Redesigning a minibinder for a DUF1018 domain-containing protein

The target is a DUF1018 domain-containing protein from Planctomycetota.

Target sequence: MDSLFPDNAPAGADDLALVAAYGFVGRTLDDLPYTDDFDRLADAYKRSFASRPCPLKTHAEILHRLQGLRKAGKLPRLGRAASPPPVITPEHEALLRALILESLGSTGRRDSLPYTPQFDHLLHLFNHRAALSLAPHDLWRLIARLTKSSTDPEHAPPDARA

Starting binder sequence: SEEYVESRLLSIINKLLNSGDPDIRKIGFDIVRRYIEAKNKEDYLAYLREVREKHKDDPSLKELIKLVEELIKIIEEAQ

The predicted pose of the binder on its target:
């Protein structure tokens, strides 16, 4: 009869609520983890279901679905003005990359880190070994920056160890 | 198909939410909220037609009217 408006919830309501909450906050997805603005996003998402049962999602689950929507080209473009990551030394950057590899087996899986116990452990180890005191958002910005250069080099550099 | 209709809805919603006009963005958020709250097709169409009627004479909102008319057509065509 009415394929968009079944008895319990309209088709696609969950994703539309996430997209609207993301647009309401107006901050790019890579800049949101561990900010008060992400808390505001989660609250806006829940308020979209004022007269209906709200889907139970953790911050990690909200972020994961938003990342999927971005990959599918379904998030609004909000421009930029992302906060810059803190400046660290090349030695600290190499340490961070190594710790991510130990934790996840690949830097390609780093988008799964925010709001997880694995991230909390990584933050503790990195701060301790680098003698830093980064807040969670700052570490995330550093991790997100590590992906700017597309991934593994397409041509491996000559073996510099020799 | 249902996936195609959902994709068309999301495309229009993204245009509303990406508008450079903050008044259009605000109305776009209301359009999404009312979709989630809608009981049925007729309820949502009535709301969309009210939005169109309320703003039809405002030349600064021509983009909004165009997008709302596209939404109305999508919803009317949905089975």
């Amino acid at each position: 009869m009415d394929s968009l408006f079944p008895d319990n919830a309209p088709a696609g309501a969950d994703d539309l609520a996430l997209v609207a909450a993301y647009g309401f906050v107006g901050r790019t997805l890579d800049d949101l983890p561990y900010t008060d603005d992400f808390d505001r996003l989660a609250d806006a998402y829940k308020r979209s279901f004022a007269s209906r049962p709200c889907p139970l999602k953790t911050h990690a689950e909200i972020l994961h679905r938003l990342q999927g929507l971005r990959k599918a080209g379904k998030l609004p473009r909000l421009g930029r003005a992302a906060s810059p990551p803190p400046v660290i030394t090349p030695e600290h950057e190499a340490l961070l990359r190594a710790l991510i590899l130990e934790s996840l087996g690949s830097t390609g899986r780093r988008d799964s880190l925010p709001y997880t116990p694995q991230f909390d452990h990584l933050l503790h180890l990195f701060n301790h070994r680098a003698a830093l005191s980064l807040a969670p958002h700052d570490l995330w910005r550093l991790i997100a920056r590590l992906t700017k250069s597309s991934t593994d080099p397409e041509h491996a550099p000559p073996d510099a160890r020799a | 198909s249902e996936e195609y209709v959902e994709s068309r809805l999301l495309s229009i919603i993204n245009k509303l939410l990406n508008s450079g006009d903050p008044d259009i963005r605000k109305i776009g958020f209301d359009i999404v909220r009312r979709y989630i709250e809608a009981k049925n097709k007729e309820d949502y169409l009535a709301y969309l037609r009210e939005v169109r009627e309320k703003h039809k004479d405002d030349p600064s909102l021509k983009e909004l009217i165009k997008l709302v008319e596209e939404l109305i057509k999508i919803i009317e065509e949905a089975q």

Nothing here has been measured: all structures and effects on binding are computed predictions.

What happens with Leu10Phe + Tyr35Asn? The binder's Leu10, in its first helix, rests against target Leu16, Val19 and Lys74. Its Tyr35, in the second helix, touches target Phe5, Pro10 and Leu16 and hydrogen-bonds to the Ala11 backbone.

Result: The candidate ranks far lower than the starting design, which remains the incumbent, the best design so far. No reliable bound arrangement emerges. Asparagine may be too small to replace the ring, or phenylalanine may crowd its site.

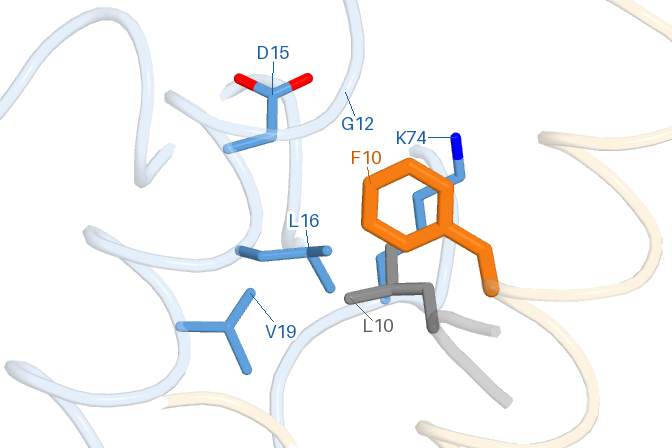
Leu10Phe beside target Leu16, Val19 and Lys74, with the old side chain gray, the new one orange and target residues blue. Each close-up shows one of several predicted models, with close polar atoms joined by dashes; the text follows the consensus of the predictions, so the two can differ.

How does Glu6Lys + Tyr35Ile fare? It reverses the charge of binder Glu6, which touches target Ala11, and puts a branched hydrocarbon in place of the tyrosine.

Result: It ranks far lower, with its placement on the target uncertain. Isoleucine lacks the reach and hydroxyl of tyrosine, which could matter, though the charge reversal may contribute.

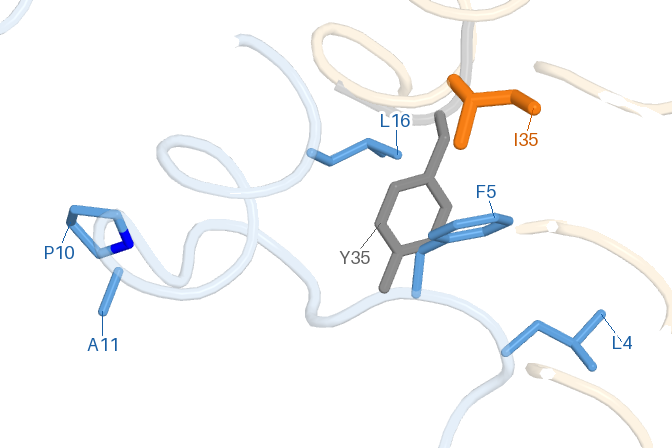
Tyr35Ile with target Phe5, Pro10, Ala11 and Leu16.

What about Phe29Met + Tyr35Leu? Both rings on the binder's second helix become nonaromatic, hydrophobic side chains. The original Phe29 lies against target Ala20 and Phe24.

Result: This pair also ranks far lower and yields no trustworthy complex. Hydrophobic character alone may not be enough at position 35, where a flat ring can lie against the target's phenylalanine and proline.

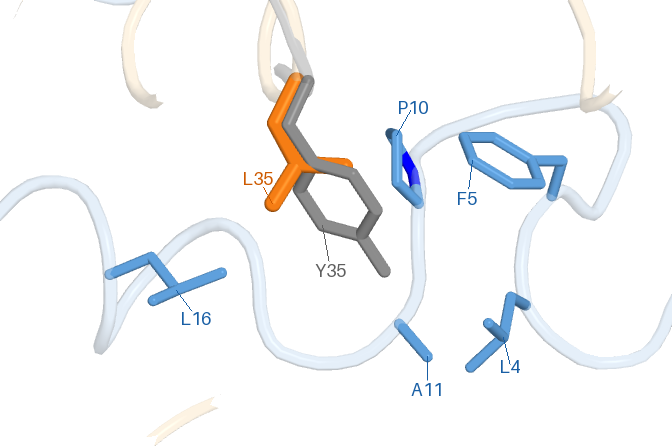
Tyr35Leu, overlaid on the earlier design's pose, near target Phe5, Pro10 and Leu16.

What does Glu6Arg + Ile36Ala do? Besides reversing the charge next to target Ala11, it trims binder Ile36. This second-helix residue nestles among target Ala13, Ala17, Ser48 and Phe49, and its backbone hydrogen-bonds to target Arg52.

Result: The ranking is far lower, and the binder cannot be placed with confidence. Alanine probably leaves a gap where isoleucine bridges helical parts of the target.

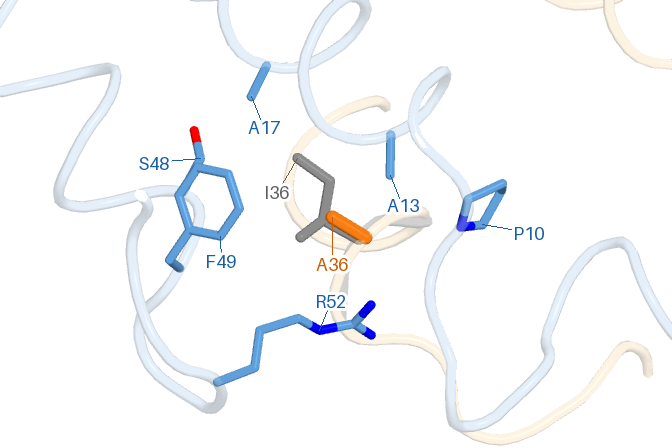
Ile36Ala among target Ala13, Ala17, Ser48 and Phe49.

Where does Phe29Leu + Ile36Ser land? Leucine replaces the ring facing target Ala20 and Phe24, and a small polar side chain replaces the isoleucine beside target Phe49.

Result: It ranks far lower than the incumbent, with no dependable contacts to inspect. Serine is a plausible cause, since it offers little surface to a mostly nonpolar patch.

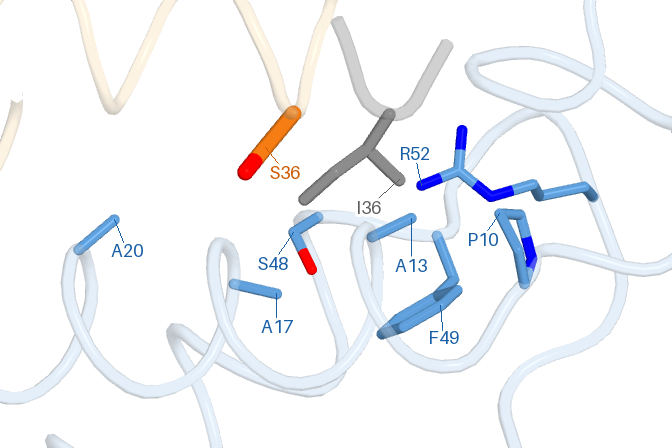
Ile36Ser with target Ala13, Ala17, Ser48 and Phe49.

How does Leu10Ile + Tyr35Asn compare? The binder side chain touching target Leu16, Val19 and Lys74 keeps its size but branches closer to the backbone, while the tyrosine against target Phe5 and Pro10 becomes a short amide.

Result: The candidate ranks far lower and finds no convincing position. Tyr35Asn has now fared poorly with different partners at position 10, which casts suspicion on the loss of tyrosine.

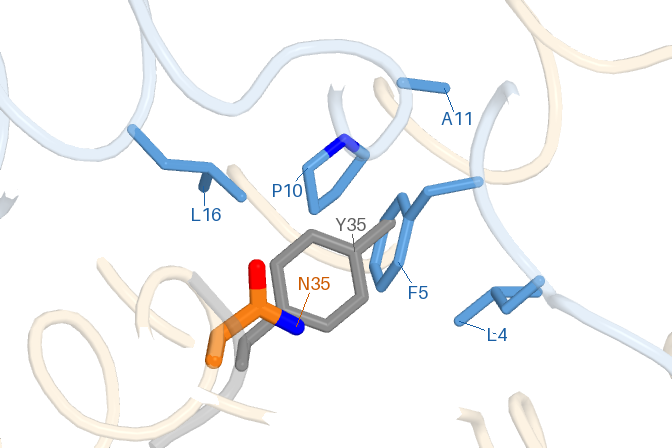
Tyr35Asn near target Phe5, Pro10, Ala11 and Leu16.

What follows from Ile36Glu + Gln79Met? An acid replaces the isoleucine next to target Ala13 and Ala17. Gln79, the binder's last residue, shares a backbone-to-backbone hydrogen bond with target Ser3.

Result: The complex is again uncertain, and the design ranks far lower. Methionine could in principle keep a backbone bond, so the cost of burying glutamate's charge seems the likelier explanation.

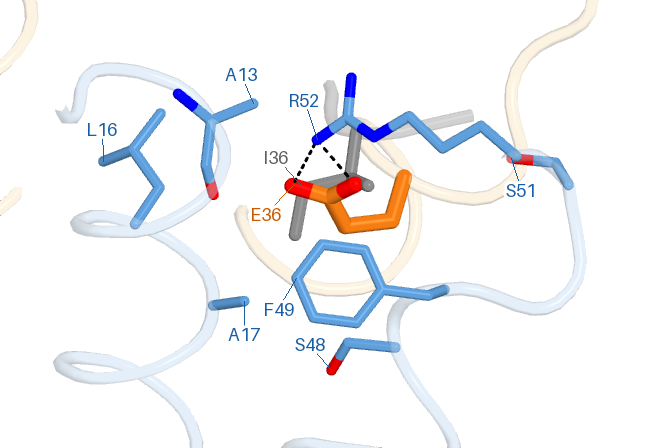
Ile36Glu beside target Ala13, Ala17, Phe49 and Arg52.

What is the effect of Asn14Asp + Ile36Thr? Binder Asn14, in the first helix, hydrogen-bonds to the backbone of target Lys74. Threonine keeps the branching of Ile36, near target Phe49, but is smaller and more polar.

Result: These mutations rank far lower, leaving the binding geometry unresolved. Aspartate cannot donate a hydrogen bond as asparagine does, and threonine offers less nonpolar surface, so either could be responsible.

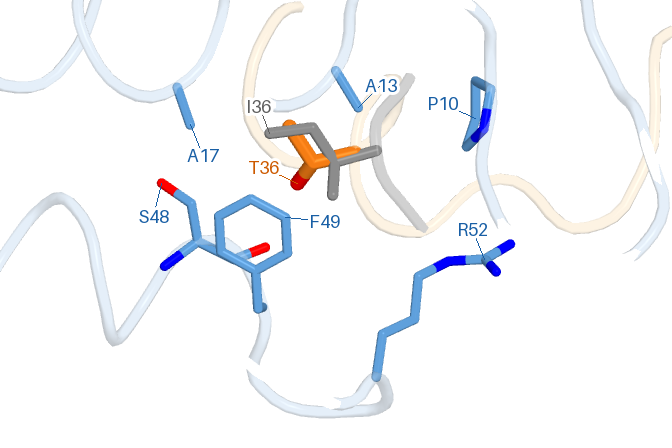
Ile36Thr, overlaid on the earlier design's pose, with target Ala13, Ala17 and Phe49.

How does Glu6Arg + Tyr35Gln turn out? Arginine replaces the glutamate by target Ala11, and a flexible amide replaces the ring that meets target Phe5, Pro10 and Leu16.

Result: It ranks lower. Binder Arg6 finds no lasting partner, and Gln35 only grazes target Phe5 and Leu16, without the bond to Ala11. The binder's Leu10 and Ala78 also lose target Leu16 and Leu4, respectively, suggesting that tyrosine helps seat the wider interface.

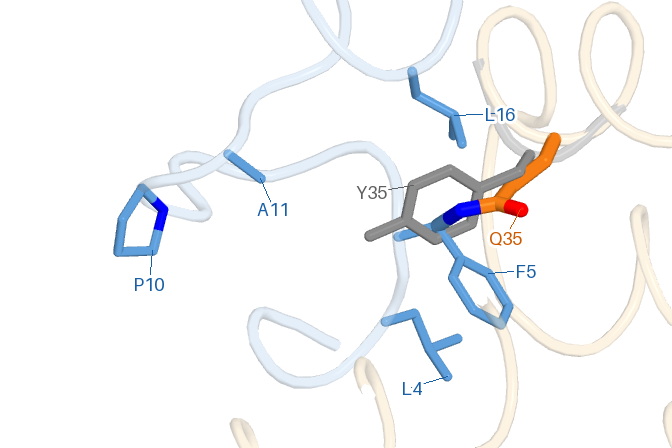
Tyr35Gln with target Phe5, Pro10, Ala11 and Leu16.

What comes of Leu10Ile + Asn18Gln, both in the binder's first helix? Leu10 touches target Leu16, Val19 and Lys74, while Asn18 meets target Pro76 and hydrogen-bonds to the Arg77 backbone.

Result: The candidate ranks far higher and becomes the incumbent, carrying both mutations forward. Ile10 retains only target Leu16. Gln18 keeps the old interactions and also lies against target Arg77, perhaps thanks to its extra length. Elsewhere, binder Leu9 gains target Leu16, binder Arg25 bonds to the target's Gly23 backbone, and binder Lys26 reaches target Phe24, while some interactions disappear, including Tyr35's hydrogen bond. The binder seems to settle differently, and neither mutation can take sole credit.

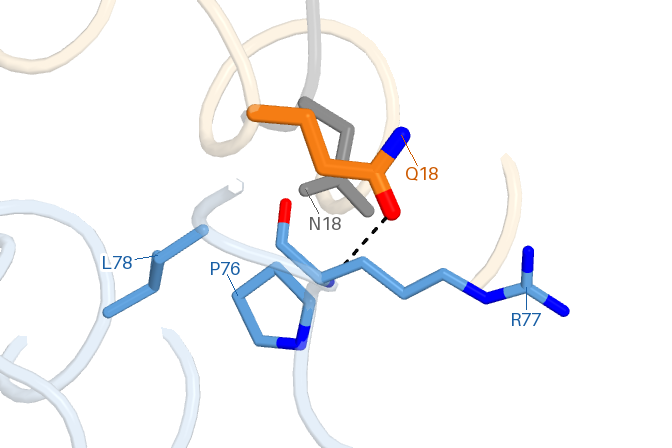
Asn18Gln beside target Pro76, Arg77 and Leu78.

How does this incumbent respond to Ile36Glu + Tyr44Val? Its Ile36 contacts target Ala13, Ala17 and Phe49, with a backbone bond to Arg52. Its Tyr44, in the third helix, leans on target Phe5.

Result: The variant ranks far lower. Val44 still reaches target Phe5. Glu36 keeps target Ala13 and Arg52 and hydrogen-bonds to the Ala17 backbone, but loses Phe49. The new bond probably cannot repay the lost nonpolar contact and the cost of taking a charge out of water.

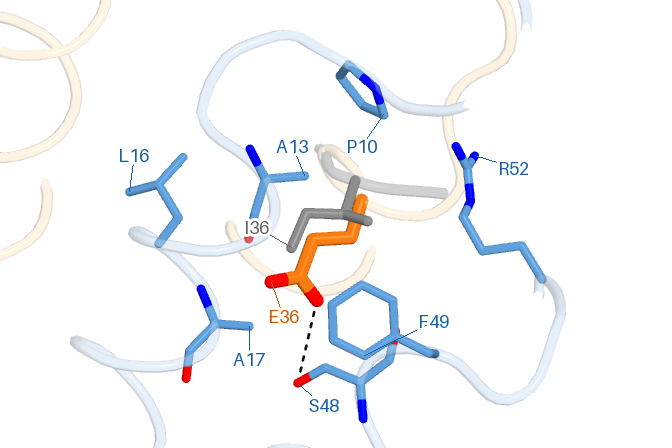
Ile36Glu among target Ala13, Ala17, Phe49 and Arg52.

What changes with Glu6Ile + Leu17Lys? In the incumbent's first helix, Glu6 touches target Gly12 and Leu16, and Leu17 sits against target Val19, Gly23 and Pro76.

Result: The pair ranks lower. Ile6 merely brushes target Ala11 and Leu16. Lys17 lies along target Pro76 and Leu78 and bonds to the Arg77 backbone, leaving Val19 and Gly23. Despite gains elsewhere, binder Ile10 loses target Leu16, and binder Asn14 loses its bond to target Lys74. Lysine may draw the helix out of its earlier fit.

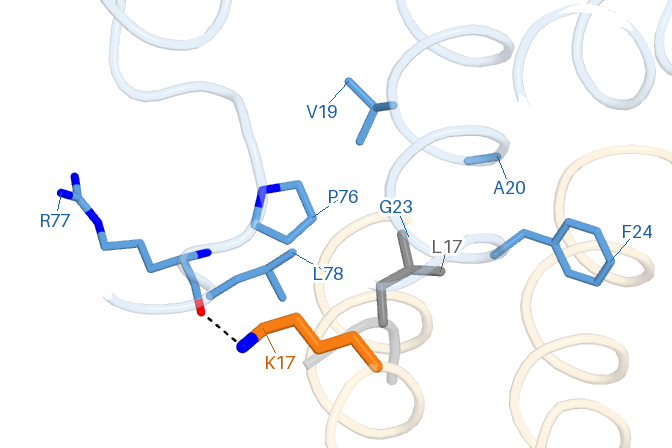
Leu17Lys with target Val19, Gly23, Pro76, Arg77 and Leu78.

Where does Phe29Leu + Arg33Lys stand? In the binder's second helix, Phe29 now contacts target Ala20, Ala21, Phe24 and Ala44, and Arg33 touches target Ser48.

Result: It ranks higher, and both mutations join the incumbent. Leu29 keeps target Ala20 and Phe24, while Lys33 makes no persistent contact. Binder Tyr35 regains its bond to target Ala11, although binder Leu17 and Arg25 lose target Gly23 and binder Lys26 loses target Phe24. The contacts do not clearly explain the gain. Leucine's acceptability here does suggest that serine was the trouble in Phe29Leu + Ile36Ser.

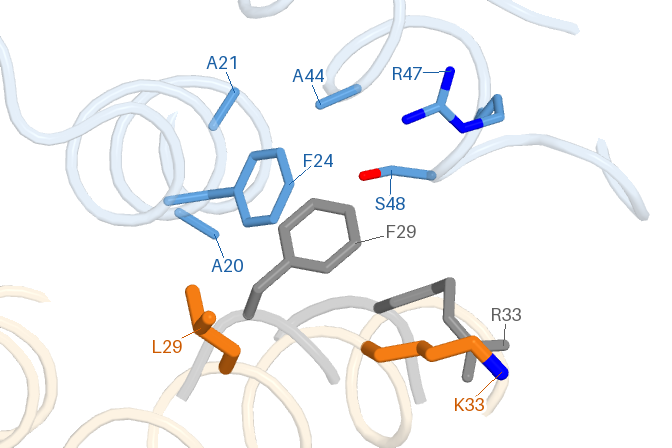
Phe29Leu + Arg33Lys near target Ala20, Ala21, Phe24, Ala44 and Ser48.

What does Ile13Val + Tyr44Phe bring? It shortens binder Ile13, a first-helix residue touching target Leu16, and removes the hydroxyl from binder Tyr44, beside target Phe5.

Result: The ranking is about the same, so the incumbent stays. Val13 makes only glancing contact with target Leu16 and Val19, and Phe44 still meets target Phe5. Both the hydroxyl and a little bulk at position 13 appear dispensable.

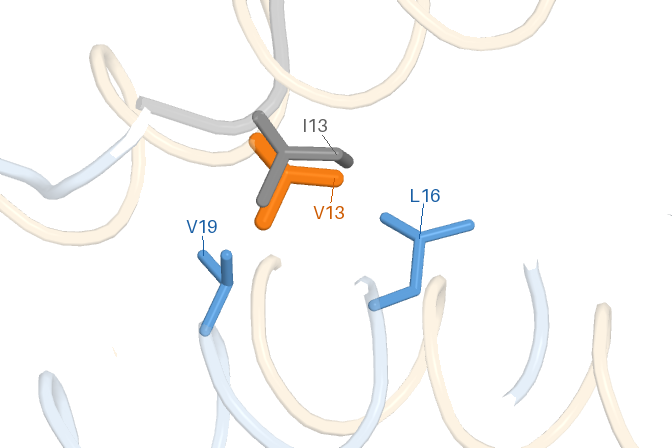
Ile13Val beside target Leu16 and Val19.

How about Ile10Asp + Ala78Ser? Binder Ile10 currently contacts target Leu16 and Lys74, and Ala78, near the binder's end, touches target Leu4.

Result: This candidate ranks lower. Ser78 preserves its contact, but Asp10 leaves target Leu16 and scarcely reaches Lys74, despite the opposite charge. New hydrogen bonds form to the backbone of target Leu75 and Arg77, while binder Asn14 loses target Lys74 and Pro76. Position 10 seems better served by nonpolar contact.

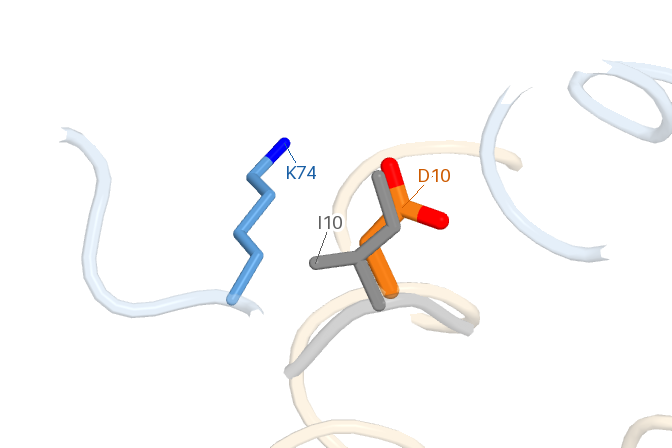
Ile10Asp near target Lys74, with the old binder overlaid on the new pose.

What happens with Ile13Thr + Lys41Asp? Threonine adds polarity where binder Ile13 meets target Leu16, and aspartate reverses the charge of binder Lys41, a third-helix residue against target Phe5.

Result: It ranks far lower, even though Asp41 keeps target Phe5 and bonds to the Leu4 backbone. Thr13 has no stable contact, and binder Leu17 shifts from target Val19 and Pro76 to Ala20 and Gly23. Since similarly sized valine is tolerated, polarity at position 13 may be the problem, but Asp41 cannot be excluded.

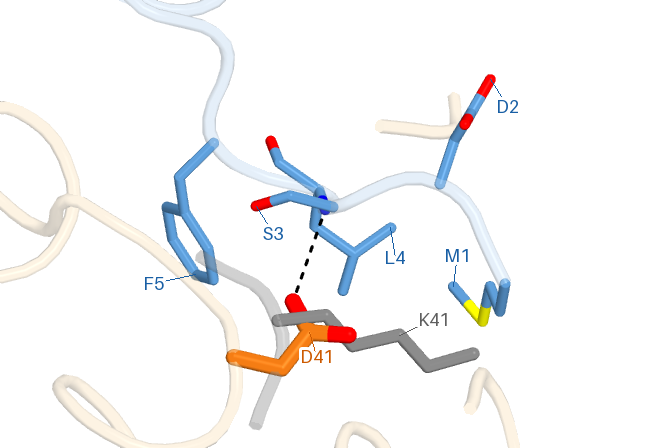
Lys41Asp with target Asp2, Ser3, Leu4 and Phe5.

How does Glu6Ser + Ile36Glu fare? Binder Glu6 touches target Gly12 and lies near the similarly charged Asp15. Binder Ile36 sits among target Ala13, Ala17, Ser48 and Phe49.

Result: The design ranks far lower, without a credible bound arrangement. Any relief of repulsion is probably outweighed by glutamate at position 36, as its other pairings suggest.

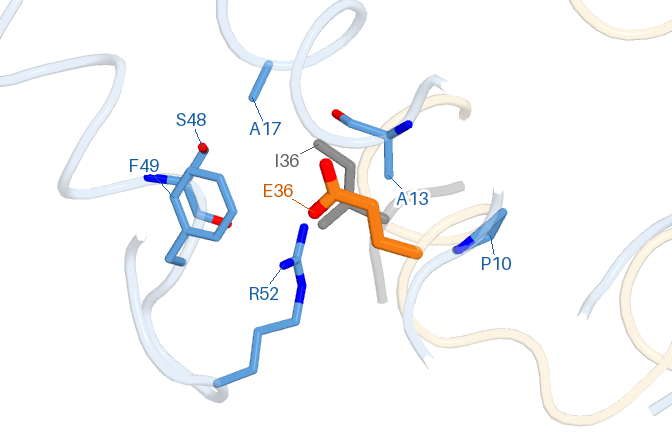
Ile36Glu near target Ala13, Ala17, Ser48 and Phe49.

The best design overall carries Leu10Ile + Asn18Gln + Phe29Leu + Arg33Lys. It ranks far higher than the start, and its interface is predicted with confidence.

Final binder sequence: SEEYVESRLISIINKLLQSGDPDIRKIGLDIVKRYIEAKNKEDYLAYLREVREKHKDDPSLKELIKLVEELIKIIEEAQ

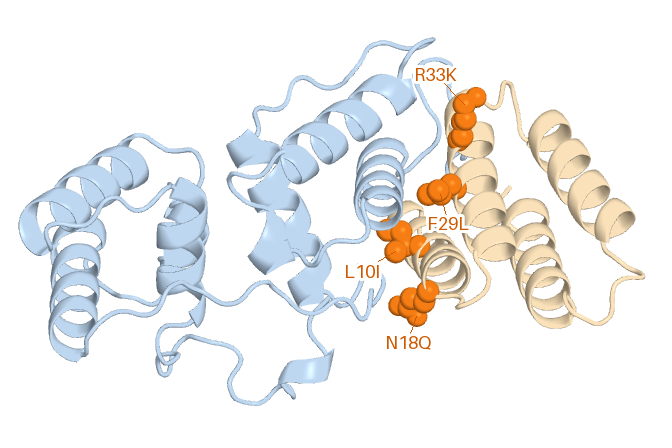
The whole final complex, with the target pale blue, the binder pale orange and side chains that differ from the start as orange spheres.

Against this target, the predictions favor a largely nonpolar binder face edged by hydrogen bonds to the target's backbone. Because the mutations come in pairs, each position's preference is an inference. The clearest lie in the binder's second helix: tyrosine at 35, against target Phe5, Pro10 and Leu16, and isoleucine at 36, among target Ala13, Ala17, Ser48 and Phe49. Leucine at 29, introduced with lysine at 33, is enough to cover target Ala20 and Phe24.

In the first helix, the predictions favor aliphatic side chains at 10, 13 and 17, facing target Leu16 and Val19. They also favor neutral amides, asparagine at 14 and glutamine at 18, which bond to the backbone of target Lys74 and Arg77. In the third helix, either tyrosine or phenylalanine at 44 suits target Phe5.

The changes predicted to be worth avoiding are losing the ring at 35, placing a small, polar or charged residue at 36, and adding polarity or charge at 10, 13 or 17, even when new hydrogen bonds appear in exchange.